Client: A tyrosine on one helix of the target meets side chains from two loops of my starting nanobody. The target is the endodeoxyribonuclease RusA from Sphingomonadaceae.

Target sequence: MMEFSFTVPGVPVGKGRPRFVKATGRAYTPEKTASYESLIAYAASQAMRGAQPINAPIGIKVQAVFPIPASWTKKRKESAVWHTSKPDGDNILKALGDALNGIVWADDSQVARTSIAKVYGDVPGLHVFVEALGV

Starting nanobody: QVQLQESGGGLVQAGGSLRLSCAASGIIKNIEIMAWYRQTPGKQRERIAIINRDGNTFYVDSVKGRFTISRDDAKNTMYLQMNSLIPEDTAVYYCNLFEGEDGELQAFWGRGTQVTVSS

Predicted starting complex, target first:
């Protein structure tokens, strides 16, 4: 069974922002979203160490770590565990799925099992665990 | 800082070939990874090929066997050889690279070059 993990540094970014930018003119640019997806692809390509994409059903497990807001009270910071704000977990999974095509797998339809947890933590990042599922 | 310039795009008949180049200029210390993306109207940008510093390459299925990415670090230039072109390859092609040192990589993007494949 093949399994491995990798980390994407920085505050996690979700797919779907280009539509919000087009409709509202918000500060998130297409380049920022595309750059985050390219960073995911970079981290995954390094983790593959020259192996070809997995030709099997795949399970992934994701932990998205967000910075604790500096504006929060000390008490609130001390109890910060679960991240319940934007970006949504499904948008993070969509960005991850698109970014890993052709690197970890041929098509994200191969992903049969997914889980994601959004949490607060000291070091923002996306922690991804990948495993080929058995017979 | 780092500026990317794509070249080699244009109009080509189906079955034909094109070679895209992406030249990086400015203050360049270390290029860790380079990639080609493409975008058609109404769709999001898609990565089609990537080459890391060790020369390992990855391709999406739609271009595998037809496109070849390569890099020339002496010239800070990346190439995409595109063979057996089909109309579905029509898109704006963007180069992308990450430059920097361990833990401090920065992404750069080119302006894009149009490739049009006529039947």
């Amino acid at each position: 069974m093949m399994e491995f993990s990798f980390t994407v540094p920085g505050v996690p970014v979700g797919k779907g922002r280009p539509r919000f930018v087009k409709a509202t003119g918000r500060a998130y640019t297409p380049e920022k979203t595309a750059s985050y997806e390219s960073l995911i692809a970079y981290a995954a390509s390094q983790a593959m160490r020259g192996a070809q994409p997995i030709n099997a059903p795949i399970g992934i497990k994701v932990q998205a770590v967000f910075p604790i807001p500096a504006s929060w009270t000390k008490k609130r910071k001390e109890s910060a565990v679960w991240h319940t704000s934007k970006p949504d977990g499904d948008n993070i999974l969509k960005a991850l799925g698109d970014a890993l095509n052709g690197i970890v797998w041929a098509d994200d339809s191969q992903v049969a099992r997914t889980s994601i947890a959004k949490v607060y933590g000291d070091v923002p990042g996306l922690h991804v665990f990948v495993e080929a599922l058995g017979v | 800082q780092v500026q990317l310039q794509e070249s080699g795009g244009g109009l080509v008949q189906a079955g034909g070939s094109l070679r895209l180049s992406c030249a990086a200029s400015g203050i360049i210390k270390n290029i860790e990874i380079m990639a080609w993306y493409r975008q058609t109207p109404g769709k999001q940008r898609e990565r089609i090929a990537i080459i890391n510093r060790d020369g390992n390459t990855f391709y999406v299925d739609s271009v595998k066997g037809r496109f070849t990415i390569s890099r020339d670090d002496a010239k800070n230039t990346m190439y995409l050889q595109m063979n057996s072109l089909i109309p579905e390859d029509t898109a704006v092609y963007y180069c992308n690279l990450f430059e920097g040192e361990d833990g401090e990589l920065q992404a750069f993007w080119g302006r894009g070059t149009q490739v049009t494949v006529s039947s």

How do they fit together?

Consultant: None of these binders has been made or assayed, so every structure and binding effect here is a prediction. Numbering runs sequentially along each chain, with no antibody scheme.

That tyrosine is the target's Tyr42, met by binder Glu32 and Ile33 from the CDR1 loop and Leu105 from CDR3. In CDR2, binder Ile50 and Phe58 lie against target Ile103. The framework takes part too, with binder Arg47 hydrogen-bonding to the target backbone at Ala99 and Asn101.

Client: What happens when binder phenylalanine 58 goes to tryptophan?

Consultant: It scores far below the starting design. Phe58 rests against target Ser45, Met48 and Ile103, whereas the tryptophan variant has no reliably predicted pose. The larger ring may be hard to accommodate in this version of the interface.

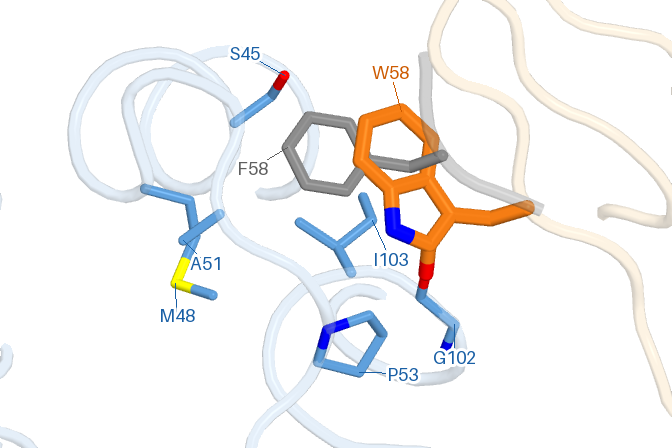
Phenylalanine 58 to tryptophan, with the old side chain in gray, the new in orange, and target residues including Ser45, Met48 and Ile103 in blue. The close-ups each come from a single predicted structure, whose polar contacts are dashed; some don't hold up in repeat predictions, and the text doesn't count them.

Client: And asparagine 96 to tyrosine, at the base of the binder's CDR3?

Consultant: A much weaker binder is expected. Asn96 only grazes target Ser38, and with tyrosine the nanobody cannot be placed with confidence. A light contact need not mean spare room, and I suspect the ring doesn't fit.

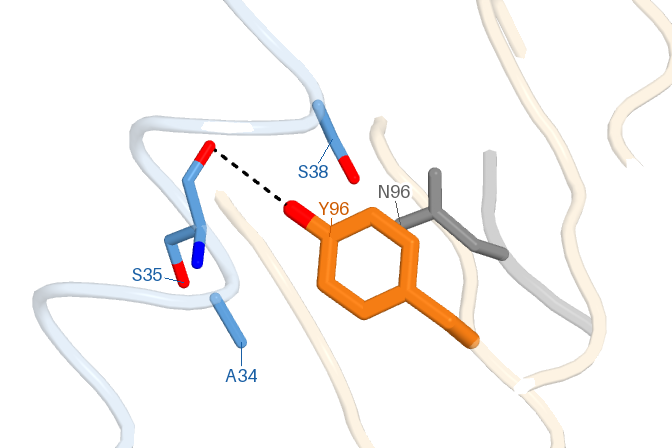
Asparagine 96 to tyrosine, beside target Ala34, Ser35 and Ser38.

Client: What about phenylalanine 58 to leucine?

Consultant: That also scores far below the start, with no dependable pose. Leucine stays hydrophobic but lacks the broad, flat face that phenylalanine offers target Met48 and Ile103. Being greasy is apparently not enough here.

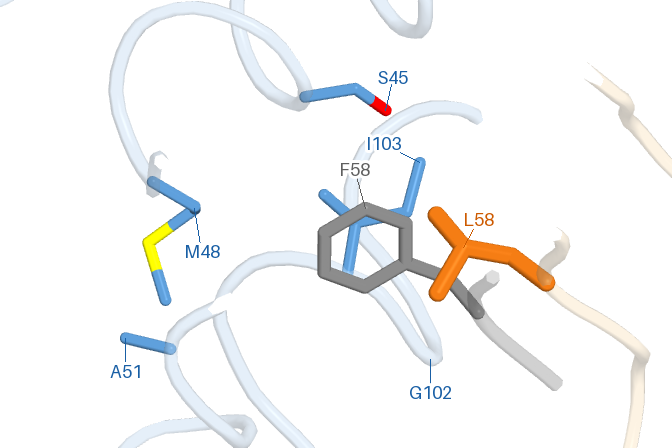
Phenylalanine 58 to leucine, near target Ser45, Met48 and Ile103.

Client: The next round pairs isoleucine 50 to proline with asparagine 96 to leucine.

Consultant: Together they score far below the start. Binder Ile50 covers target Ala41 and Ile103, and binder Asn96 brushes target Ser38, but the variant's contacts are too uncertain to read. Proline could distort the backbone, and leucine removes a polar group; either or both might be responsible.

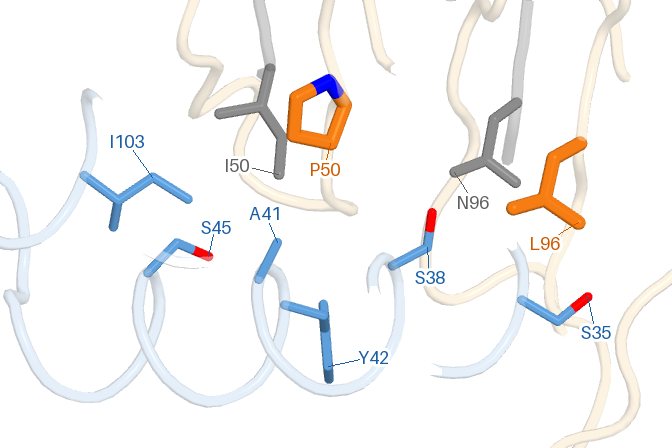
Isoleucine 50 to proline and asparagine 96 to leucine, with target Ser38, Ala41 and Ile103.

Client: How does isoleucine 50 to tyrosine fare?

Consultant: It is expected to be a far weaker binder, and no convincing pose emerges. Isoleucine suits the nonpolar patch at target Ala41 and Ile103, where a long ring tipped with a hydroxyl is probably awkward.

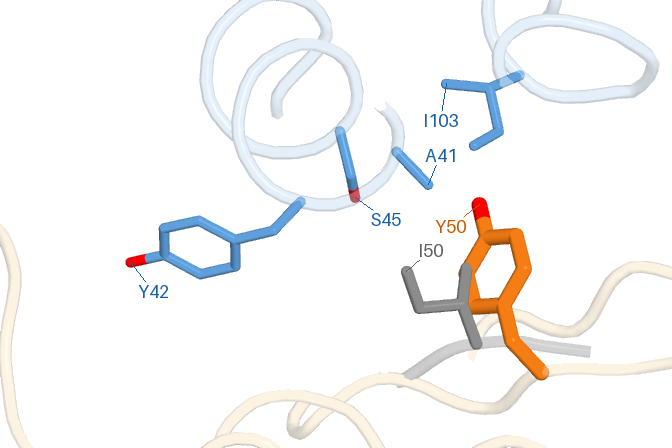
Isoleucine 50 to tyrosine, among target Ala41, Tyr42, Ser45 and Ile103.

Client: Suppose phenylalanine 58 to leucine comes with tyrosine 59 to isoleucine, its CDR2 neighbour.

Consultant: The pair scores far below the start, which remains the running best. Binder Tyr59 only skims target Gly102, and the double mutant has no trustworthy placement. Leu58 already fares badly alone, so all we learn is that Ile59 doesn't rescue it.

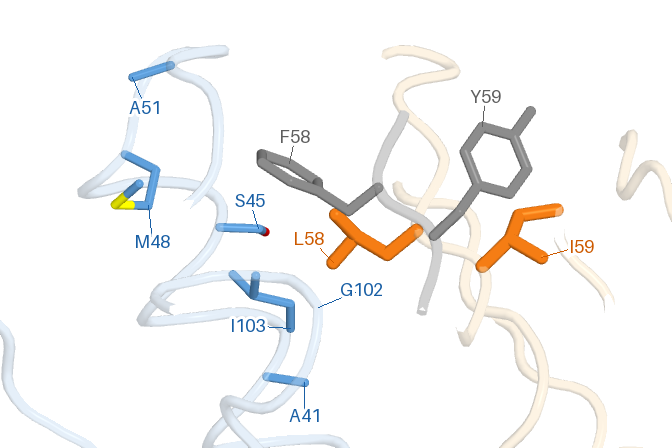
Phenylalanine 58 to leucine and tyrosine 59 to isoleucine, near target Met48, Gly102 and Ile103.

Client: What does isoleucine 33 to valine do in CDR1?

Consultant: It scores above the start and becomes the running best. Valine is one carbon smaller yet still meets target Tyr42, while binder Gln44 gains contact with target Pro18. The trim may let the whole nanobody settle differently.

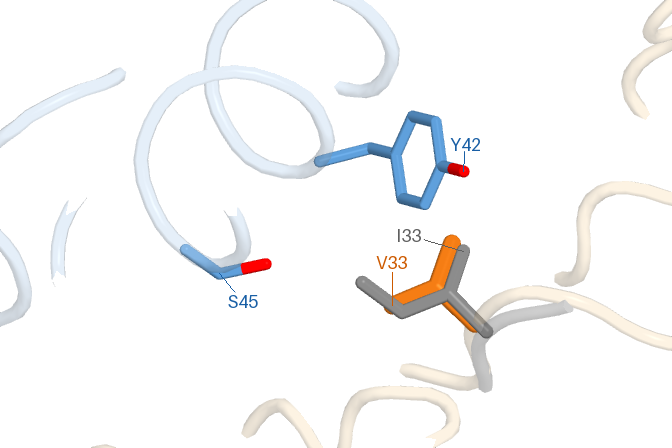
Isoleucine 33 to valine, beside target Tyr42 and Ser45.

Client: With Val33 kept, what about phenylalanine 98 to valine in CDR3?

Consultant: A stronger binder is expected, so this mutation carries forward too. Phe98 lies against target Ser38 and Leu39; valine keeps both and adds Tyr42. Binder Leu105 also picks up target Pro9 and Leu39, and binder Ala107 reaches target Ser35. Removing the ring seems to let the loop lie closer to the helix.

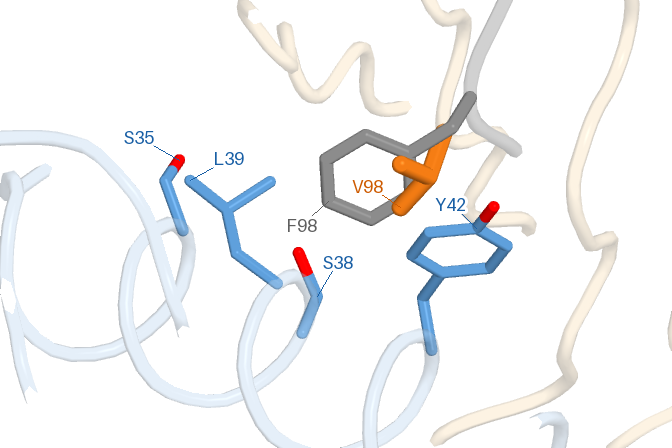
Phenylalanine 98 to valine, facing target Ser35, Ser38, Leu39 and Tyr42.

Client: And valine 98 to aspartate?

Consultant: That scores far below the running best, and its pose is unresolved. Valine gives target Leu39 and Tyr42 a nonpolar partner. Aspartate is similar in size, but burying its charge there would probably mean shedding water with little in return.

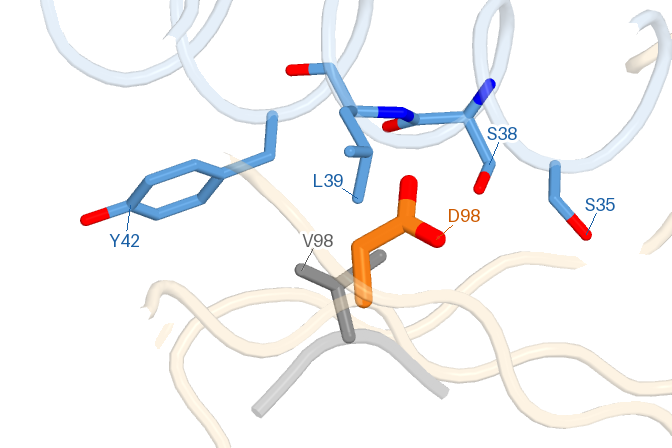
Valine 98 to aspartate, laid onto the earlier design's pose, with target Ser38, Leu39 and Tyr42.

Client: Back in CDR2, how does aspartate 54 to serine compare?

Consultant: It scores above the running best and takes its place. Asp54 has no steady target contact, and serine only brushes target Gly50. These contacts don't explain the gain.

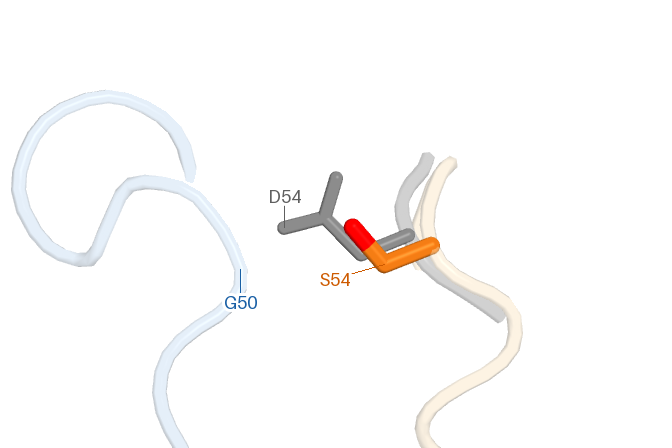
Aspartate 54 to serine near target Gly50, with the old binder laid onto the new pose.

Client: What about asparagine 96 to lysine?

Consultant: The expectation is a much weaker binder. Asparagine's faint contact with target Ser38 gives way to a complex that cannot be modelled confidently. Taken with the tyrosine result, this suggests that position 96 has little room for a longer side chain.

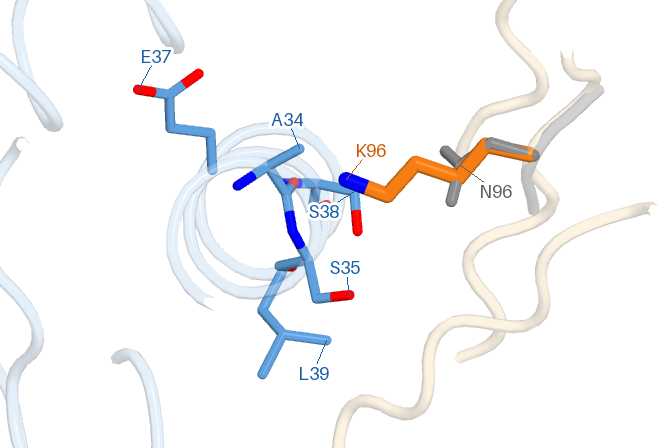
Asparagine 96 to lysine, laid onto the earlier design's pose, near target Ser35, Glu37 and Ser38.

Client: This round changes two CDR1 residues: glutamate 32 to lysine and valine 33 to alanine.

Consultant: The pair scores above the running best, and both are kept. Each position still meets target Tyr42, although Lys32 gives up glutamate's contacts with target Ser45 and Gln46, including a hydrogen bond to that serine.

The pose also shifts. Binder Gln44 gains a hydrogen bond to target Lys15, and binder Arg47 settles against target Ala41 and Ile103. Meanwhile binder Tyr37 and Arg45 leave target Ala34, and binder Asn56 loses its hydrogen bond to target Gln52. The new seating may be the benefit, but neither mutation can take the credit alone.

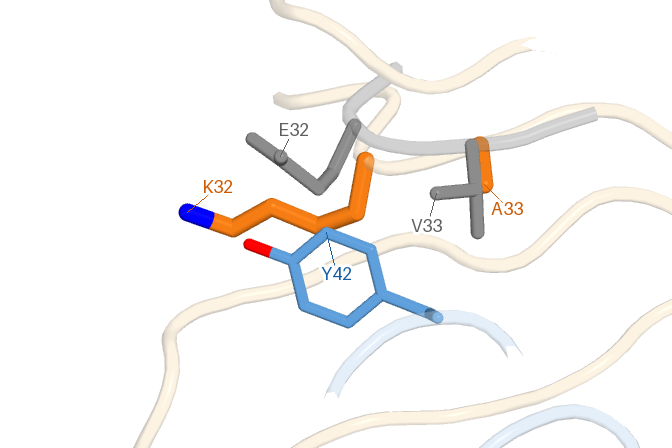
Glutamate 32 to lysine and valine 33 to alanine at target Tyr42, with the old binder laid onto the new pose.

Client: What comes of isoleucine 50 to phenylalanine?

Consultant: It scores below the running best, so isoleucine stays. The ring keeps target Ala41 and Ile103 and adds Tyr42 and Ser45, with some new packing elsewhere. But binder Arg47 loses target Ala41, and binder Asn52 loses both its packing against target Ser45 and its hydrogen bond to that residue's backbone. The ring appears to gain contacts at its neighbours' expense.

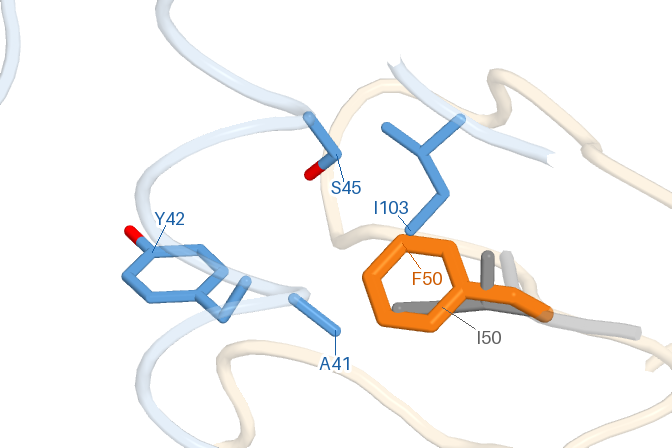
Isoleucine 50 to phenylalanine, among target Ala41, Tyr42, Ser45 and Ile103.

Client: And glutamate 104 to alanine with leucine 105 to glutamate, in CDR3?

Consultant: That design is expected to be a far weaker binder, with no credible pose. Binder Glu104 hardly reaches target Pro9, while binder Leu105 nestles among target Pro9, Leu39 and Tyr42. A charge in that hydrophobic patch is a plausible cause, though the two mutations aren't separated.

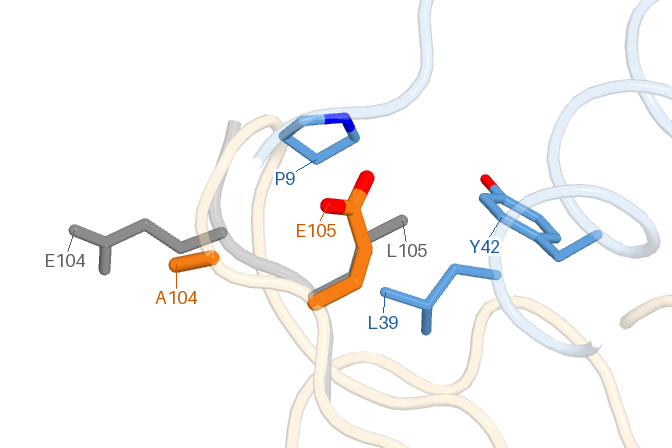
Leucine 105 to glutamate and glutamate 104 to alanine, laid onto the earlier design's pose, with target Pro9, Leu39 and Tyr42.

Client: How about alanine 33 to valine with leucine 105 to methionine?

Consultant: The combination scores below the running best. Val33 still meets target Tyr42, and Met105 keeps target Leu39 and Tyr42 but loses Pro9. Binder Asn96 also loses the hydrogen bond it now makes to target Ser38, and binder Val98 parts from target Tyr42. Either mutation could be nudging CDR3 off the helix.

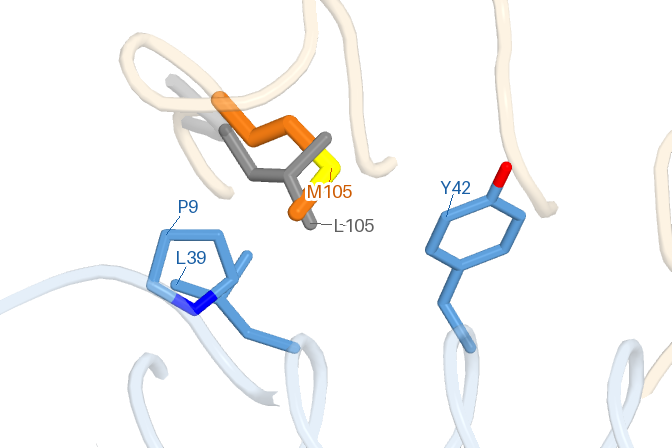
Leucine 105 to methionine, beside target Pro9, Leu39 and Tyr42.

Client: What if phenylalanine 58 to tryptophan is made on the present running best?

Consultant: This time it scores about level, and Phe58 stays. Tryptophan keeps target Ser45, Met48 and Ile103, trades Pro53 for Gly50 and Gln52, and hydrogen-bonds to the target backbone at Ala51. Binder Asn56 and Thr57 gain contacts, but binder Asn52 and Ser54 lose hydrogen bonds to the target's Ser45 backbone and Gln46, respectively. The exchanges seem to cancel. Compared with the first round, this shows how much a mutation's predicted effect depends on the surrounding design.

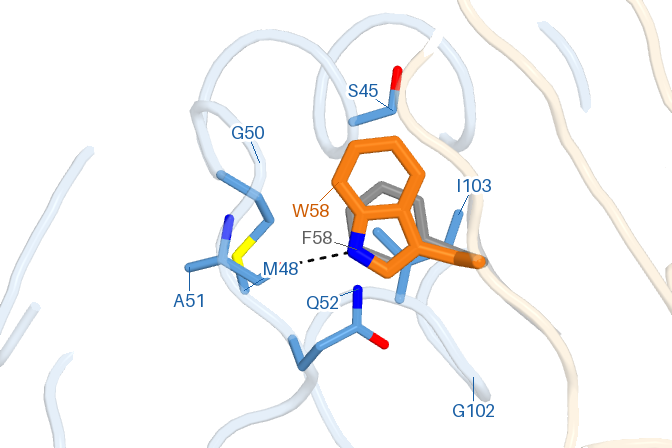
Phenylalanine 58 to tryptophan, with target Ser45, Met48, Ala51, Gln52 and Ile103.

Client: What about asparagine 96 to serine plus glycine 103 to tyrosine, both in CDR3?

Consultant: A weaker binder is expected, so neither is kept. Binder Gly103 scarcely meets target Pro9, whereas tyrosine lies against target Pro9 and Val123. Serine, however, only grazes target Ser38, where asparagine makes a hydrogen bond. The cost could come from that lost bond, from losing glycine's flexibility, or both.

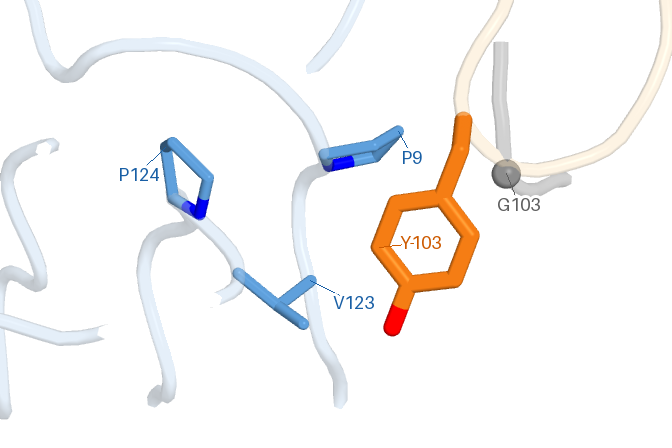
Glycine 103 to tyrosine, near target Pro9, Val123 and Pro124.

Client: And arginine 53 to serine in CDR2?

Consultant: It scores much the same as the running best, which stays in place. Arginine skims target Tyr42 and Gln46, and serine skims only the latter. The long, charged side chain seems to contribute little.

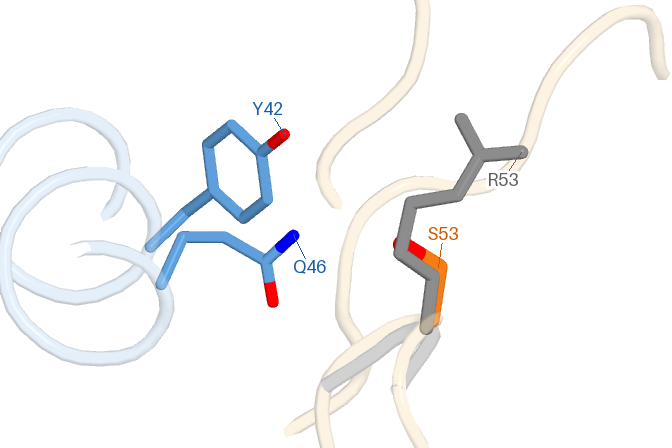
Arginine 53 to serine, beside target Tyr42 and Gln46.

Client: Which design comes out best overall?

Consultant: The one carrying glutamate 32 to lysine, isoleucine 33 to alanine, aspartate 54 to serine and phenylalanine 98 to valine. It is expected to be a far stronger binder than the start, and its interface is confidently predicted.

Final sequence: QVQLQESGGGLVQAGGSLRLSCAASGIIKNIKAMAWYRQTPGKQRERIAIINRSGNTFYVDSVKGRFTISRDDAKNTMYLQMNSLIPEDTAVYYCNLVEGEDGELQAFWGRGTQVTVSS

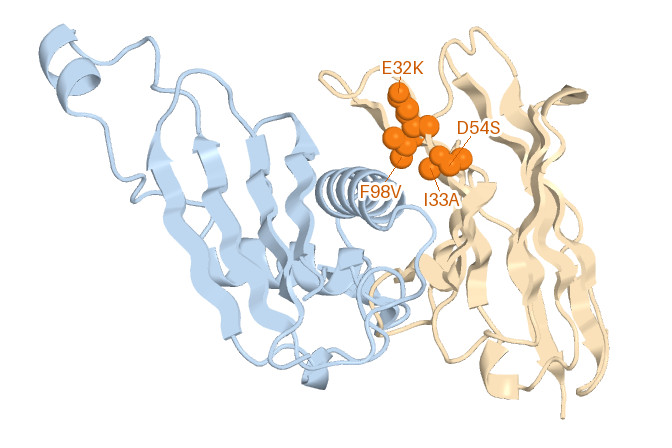
The whole final complex, with the target pale blue, the binder pale orange, and side chains that differ from the start as orange spheres.

Client: So what does this target want from a binder?

Consultant: The predictions favor compact, nonpolar side chains around target Tyr42 and Leu39: a small residue at binder position 33, valine at 98 and leucine at 105. Binder Lys32 also lies against that tyrosine, though its own contribution is unknown. Over target Ile103, they favor isoleucine at binder position 50 and an aromatic ring at 58, with phenylalanine the safer choice.

Polar groups complete the modelled interface. Binder Asn96 hydrogen-bonds to target Ser38, and binder Asn52 and Ser54 to target Gln46. Framework residues Gln44, Arg45, Arg47 and Trp109 add further hydrogen bonds, although no round varies them.

The predictions argue against extra bulk at binder positions 50 and 96, leucine at 58, and a negative charge at 98 or, less certainly, 105. A larger side chain can add contacts while disturbing its neighbours, so judge each mutation by the whole interface.